# Mutating a nanobody against a Gfo/Idh/MocA family oxidoreductase

The target was a Gfo/Idh/MocA family oxidoreductase from Bacillota, possibly a single domain of it.

Target sequence: MKKLNWGMLGTGWIAHEMGEALKRVNGEIYACCATSMESAEKYAEEFDVKNAYGSADEMFDDENIDIVYIATPHNSHYEFLMKALQSGKHVFCEKAITVNDTQLEEAVKLAKKRILLFVTA

Starting nanobody, numbered sequentially along the chain: QVQLVESGGGLVQPGGSLRLSCAASGSDFDAVIVGWYRQAPGEQRESVASMLLGGLTNYADSVKGRFTISRDNAKNTVALQMNSLKPEDTAVYYCHALKLEGRRYYDYWGQGTQVTVSS

In silico complex, binder last:
């Protein structure tokens, strides 16, 4: 019965593209986050998002989020990937993740241990 | 260029079963989301079942417990097992794939296969 609750981490171009795509497939965009509350609220109004957050940590604390779409700049991918997995959420990264081999191995092991998905587009 | 081809539709009695299959060509079935939609005459197309890359599934309430989506990456196919079929399941069923190509998400649709549930 319940749709997967998506949390959009980042509200730039690719997050808009994914937001439109999720609407076309009747996906639930439950939460979004940007570095400013103004940007998060604009995205939330456009995509009818229930919860807008001004910080990633606040979004990761929301237990109703099932899966996080990481659409932030590359230099933040490792940090947000690990935090999302540690908070018990599946992760979908919008493009090739920019982590070193050690970081990638760590993330994959964590995802497997917690029975979580970590995928990149 | 992805081309999707459905098969397995037909006429079936209420309570019966059908298995729809969707084969992708031209590209791998590495879509972000794959799924099945249906459209009955005079109604809007609705999502029936979907599967995220990596295996998470979602179902319409009307089919939950009766339909099962599966993906076979080796065969580049997606299937919909439909059990306990009801007359209200009568519709054209469409295979769908959502792919990220470059910086845009594209929808790919099959041409549809008719499922008719009639006594």

Every structure and binding effect described here came from computation, not from experiment.

## I33F, G54H and L98N

In the binder, CDR1 residue I33 grazed target L22 and V25, CDR2 residue G54 grazed target L117 and V119, and CDR3 residue L98 rested on target A21. Think of these mutations as a large predicted downgrade from the current lead, the starting design. The variant could not be placed reliably. Crowding by the new rings or loss of a nonpolar contact could have been responsible.

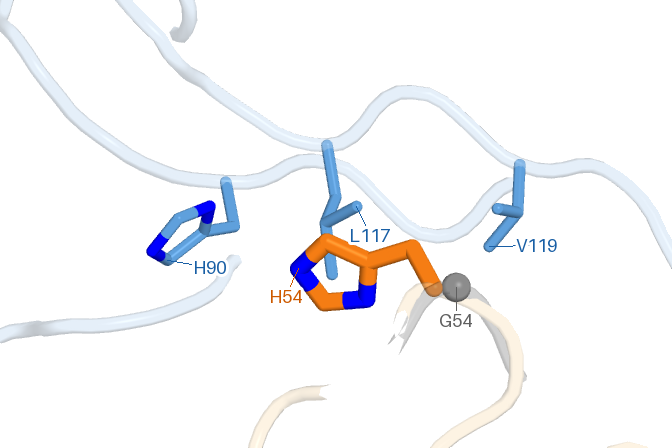
G54H near target H90, L117 and V119, overlaid on the earlier pose, with the old residue gray, the new one orange and the target blue. Each close-up shows one of several predicted models, with close polar atoms joined by dashes; the text goes by what most predictions agree on, which may be fewer bonds.

## R104E

Binder R104, in CDR3, lay against the target's helical E17. Carrying R104E, the binder was predicted to be severely impaired relative to the current lead. Its pose was uncertain, but exchanging a positive charge for a negative one beside a glutamate plausibly turned attraction into repulsion.

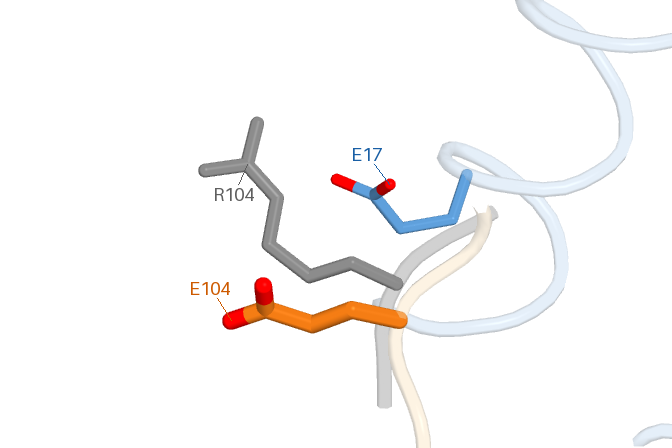
R104E beside target E17, overlaid on the earlier pose.

## L56V

Binder L56, in CDR2, nestled against target L4, H90 and L117. Against the target, the L56V form performed far worse than the current lead in the model, with no dependable pose. Valine is shorter and branches nearer the backbone, so it probably could not span this patch.

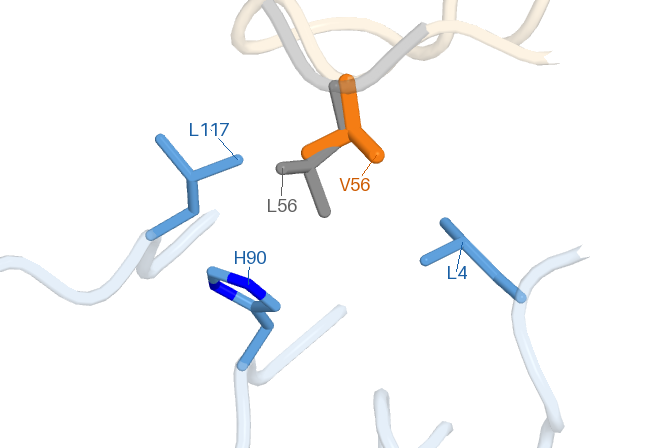
L56V with target L4, H90 and L117.

## R104L

Here the binder arginine next to target E17 became a leucine. In terms of predicted binding, R104L made the binder far inferior to the current lead, and left its position unresolved. Leucine brings no repelling charge, which suggests that losing arginine's attraction to E17 was costly in itself.

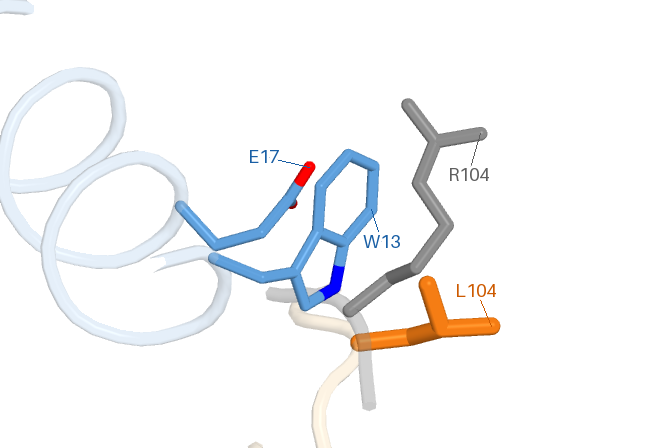
R104L near target W13 and E17, overlaid on the earlier pose.

## L53V, L56M and R104N

Binder L53, in CDR2, brushed target F92, L117, V119 and T120. L56 sat on target L4, H90 and L117, and R104 on target E17. Think of the trio as a steep downgrade to predicted binding. No reliable complex emerged. The lost positive charge was again a suspect, though the three effects could not be separated.

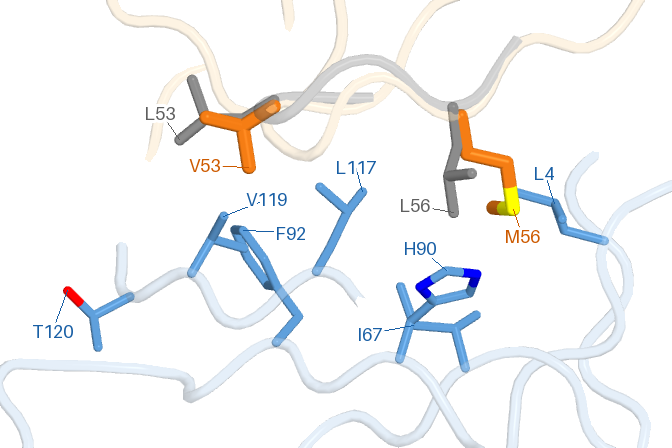
L56M and L53V near target L4, I67, H90, F92, L117 and V119, overlaid on the earlier pose.

## V32F, I33K and H96T

Binder V32, in CDR1, leaned on target F92. I33 skimmed target L22 and V25, and H96, in CDR3, also skimmed V25. Carrying these mutations, the binder was greatly impaired in modelled binding and had no trustworthy pose. A bulky ring may not have fitted, or lysine may have been ill suited to its nonpolar neighbors.

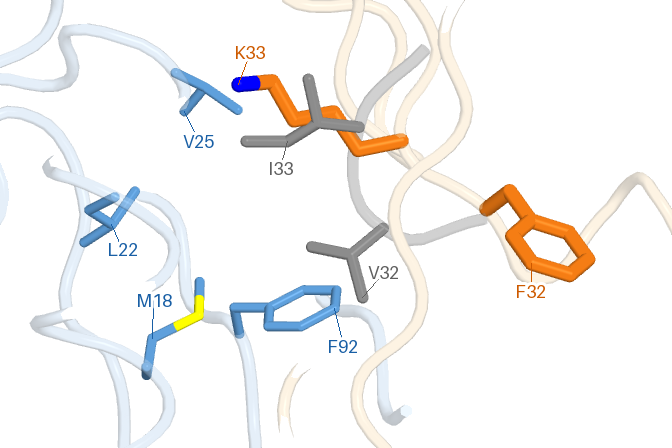
I33K and V32F near target M18, L22, V25 and F92, overlaid on the earlier pose.

## I33L

Binder I33, only lightly touching target L22 and V25, was exchanged for its isomer. The I33L form was predicted to perform on a par with the current lead and was not kept. Leucine settled more fully against V25, but such a similar side chain apparently added little.

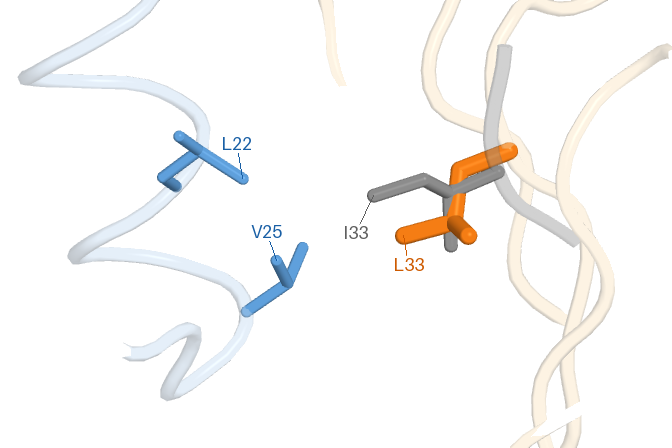
I33L with target L22 and V25.

## L56T, R103P and D107S

Binder L56 contacted target L4, H90 and L117. In CDR3, R103 lay on target W13 with a backbone hydrogen bond, close to the like charge of target K95, while D107 formed a salt bridge with target R24. These mutations made the binder far inferior to the current lead in predicted binding. Its placement was unreliable, perhaps because nonpolar packing, loop shape and a charge pair were all disturbed at once.

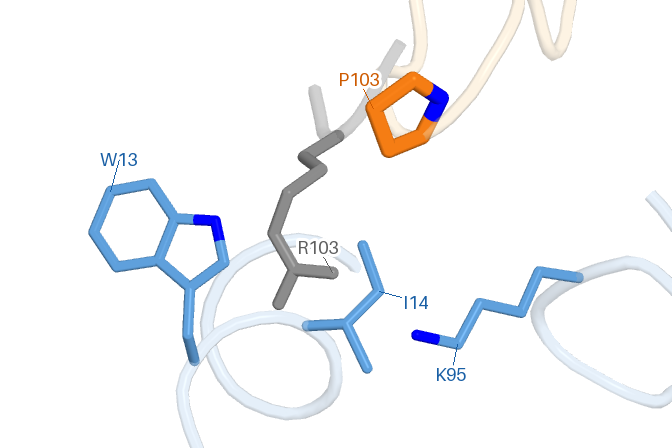
R103P near target W13, I14 and K95, overlaid on the earlier pose.

## I33D, L52E and R104L

Binder I33 bordered target L22 and V25, L52 in CDR2 rested against target W6, and R104 met target E17. Think of this combination as a major predicted downgrade, without a credible pose. R104L had been very damaging alone, so any further cost of placing two acids against nonpolar surface remained unknown.

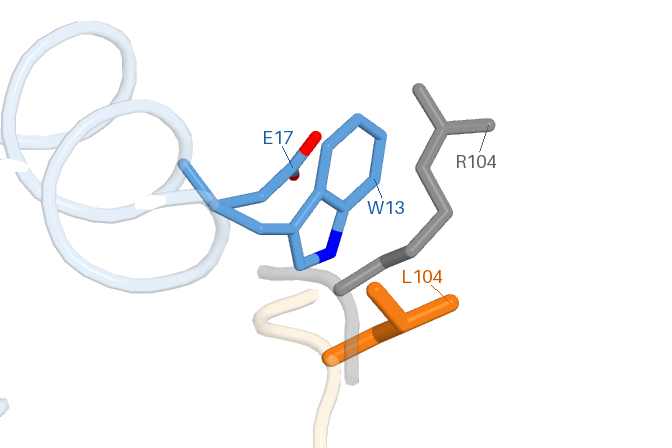
R104L near target W13 and E17, overlaid on the earlier pose.

## L98E

Binder L98 covered A21 on a target helix. Carrying L98E, the binder was predicted to be heavily impaired and could not be positioned with confidence. Burying a carboxylate against alanine would strip away its water without supplying a partner, a likely explanation.

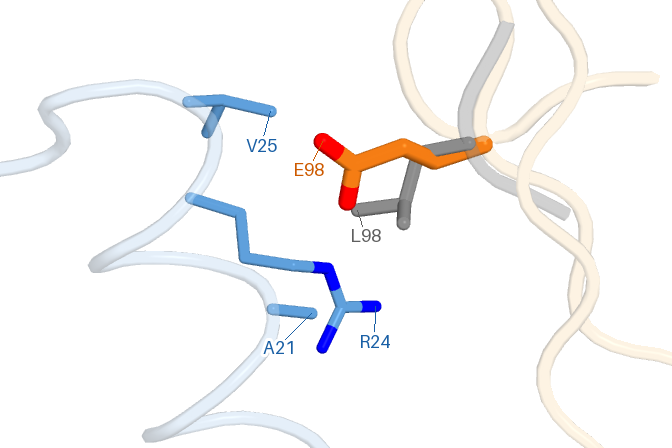
L98E near target A21, R24 and V25, overlaid on the earlier pose.

## L52W

Binder L52 touched W6 on a target strand. The L52W form performed worse than the current lead in the prediction. Its pose was doubtful, but tryptophan may simply have been too large for the space.

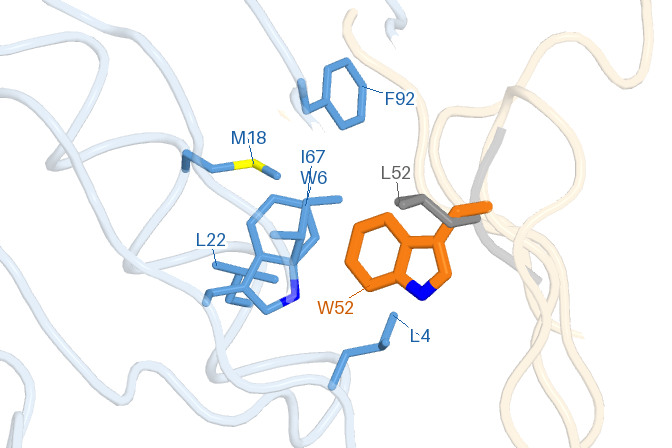
L52W among target L4, W6, M18, L22, I67 and F92.

## V32I, I33V and R103Y

Binder V32 abutted target F92, I33 grazed target L22 and V25, and R103 had both side-chain and backbone contact with target W13. These mutations made the binder far inferior to the current lead in computed binding. With no reliable pose and no mutation isolated, the cause was unclear.

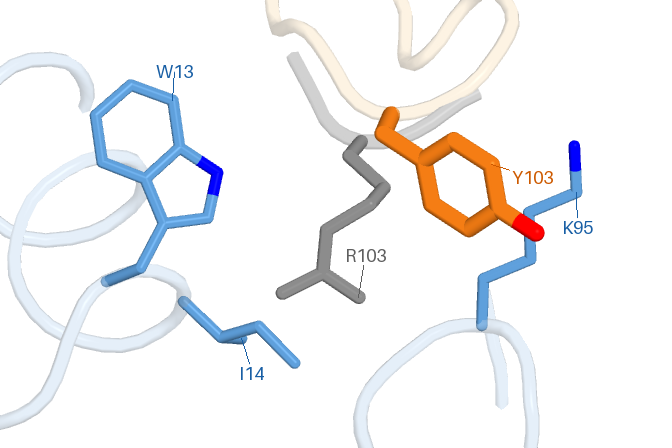
R103Y with target W13, I14 and K95.

## G55N

Binder G55, in CDR2, scarcely reached target L117. Think of G55N as a predicted upgrade to binding, and this variant became the current lead. Asparagine pressed against L117, probably covering surface that glycine had left open. That apparently outweighed the loss of packing between binder D107 and target R24.

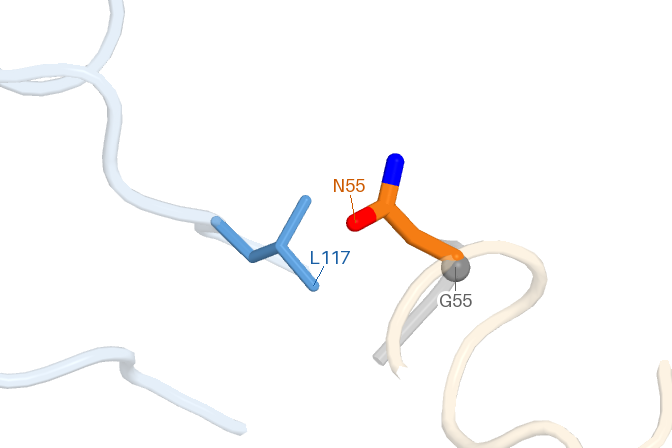
G55N with target L117.

## N55D, N58Q and L100Y

In the binder, N55 lay against target L117, CDR2 residue N58 against target M1, and CDR3 residue L100 only just reached target I14 and A121. Carrying all three mutations, the binder was improved in predicted binding and took over as the current lead.

D55 kept the L117 contact. Q58 lay against target L4 and hydrogen-bonded to its backbone. Y100 covered I14 and A121 and hydrogen-bonded to target E94, while binder L53 gained contact with target I67. Longer side chains reaching polar partners could explain the gain, but no single mutation could be credited.

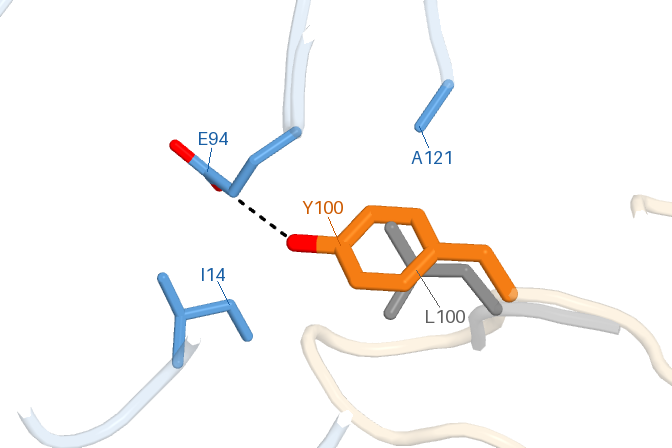
L100Y with target I14, E94 and A121.

## L52G, D55G and Q58Y

Binder L52 met target W6, D55 met target L117, and Q58 was hydrogen-bonded to the backbone of target L4. This form was predicted to perform far worse than the current lead, with no convincing pose. Two glycines may have removed packing and loosened CDR2, and tyrosine may not have reproduced the hydrogen bond.

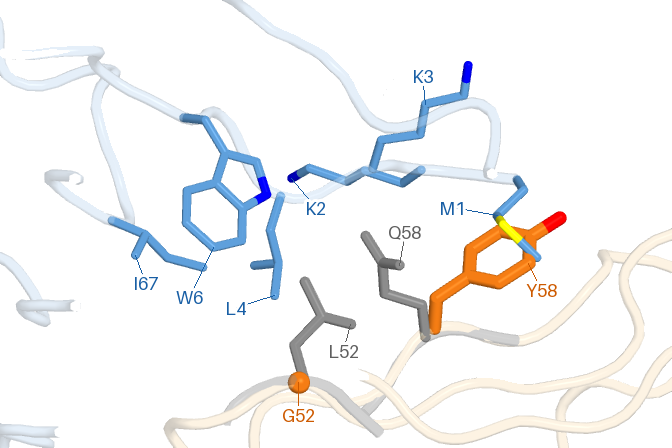
Q58Y and L52G near target M1, K2, K3, L4, W6 and I67, overlaid on the earlier pose.

## L56F, L98I and R104K

In the current lead, binder L56 contacted target L4, I67, H90 and L117, L98 covered target A21, and R104 formed a salt bridge with target E17. These mutations made the binder far inferior in predicted binding.

F56 lost I67, I98 kept A21, and K104 only brushed W13 and E17. Binder L53 and D55 lost their packing on I67 and L117, and Q58 lost its hydrogen bond. Binder I33 and S50 gained contact with target V25, and Y37 bonded to the backbone of target R24. The binder seemed to have shifted, with the new contacts failing to compensate.

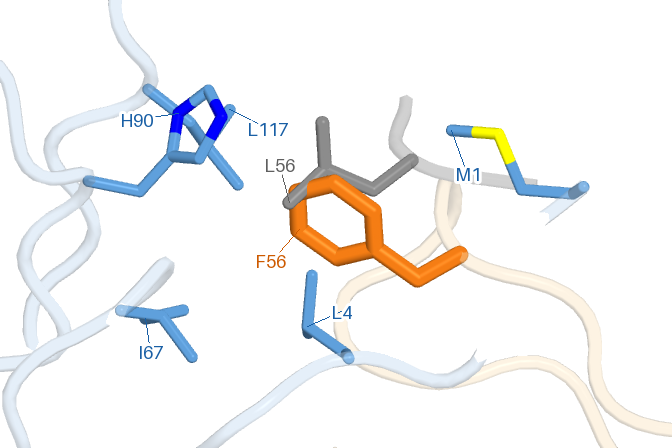
L56F with target M1, L4, I67, H90 and L117.

## L52A

Binder L52, resting on target W6, was trimmed to alanine. Think of L52A as neutral for predicted binding, and the current lead stayed. Alanine only skimmed target L4, W6 and I67, suggesting that leucine's bulk contributed little here.

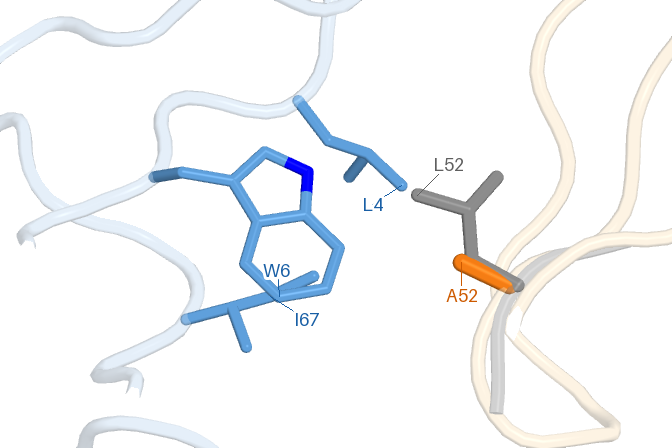
L52A with target L4, W6 and I67.

## The resulting design

The best design carried G55D, N58Q and L100Y. It was predicted to bind far better than the start, with moderate confidence in its interface.

Final sequence: QVQLVESGGGLVQPGGSLRLSCAASGSDFDAVIVGWYRQAPGEQRESVASMLLGDLTQYADSVKGRFTISRDNAKNTVALQMNSLKPEDTAVYYCHALKYEGRRYYDYWGQGTQVTVSS

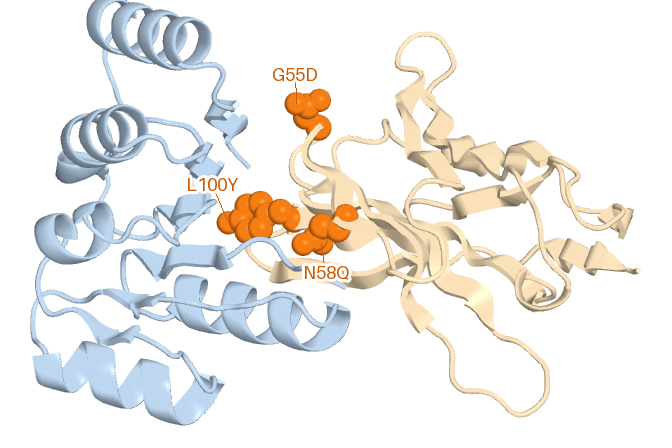
The final complex, with the target pale blue, the binder pale orange and the changed side chains as orange spheres.

## What this target wants

On the target's strands and nearby L4, the predictions favor nonpolar packing from binder V32, L53 and L56, with leucine preferred to valine at 56. They also favor a small side chain such as asparagine or aspartate over glycine at binder position 55, against target L117. Glutamine at 58 and tyrosine at 100 combined packing with hydrogen bonds to target L4 and E94, though they were only tested together with D55.

On the target's helices, the predictions favor arginine at binder position 104 facing E17 and a nonpolar leucine at 98 over A21. Binder R103 against target W13, Y105 against target E17, M18 and A21, and D107 paired with target R24 completed the modelled interface, although none was tested alone.

Binder position 33 tolerated leucine and position 52 tolerated alanine. The predictions argue against tryptophan at 52, a shorter side chain at 56, an acid at 98 and removal of the positive charge at 104.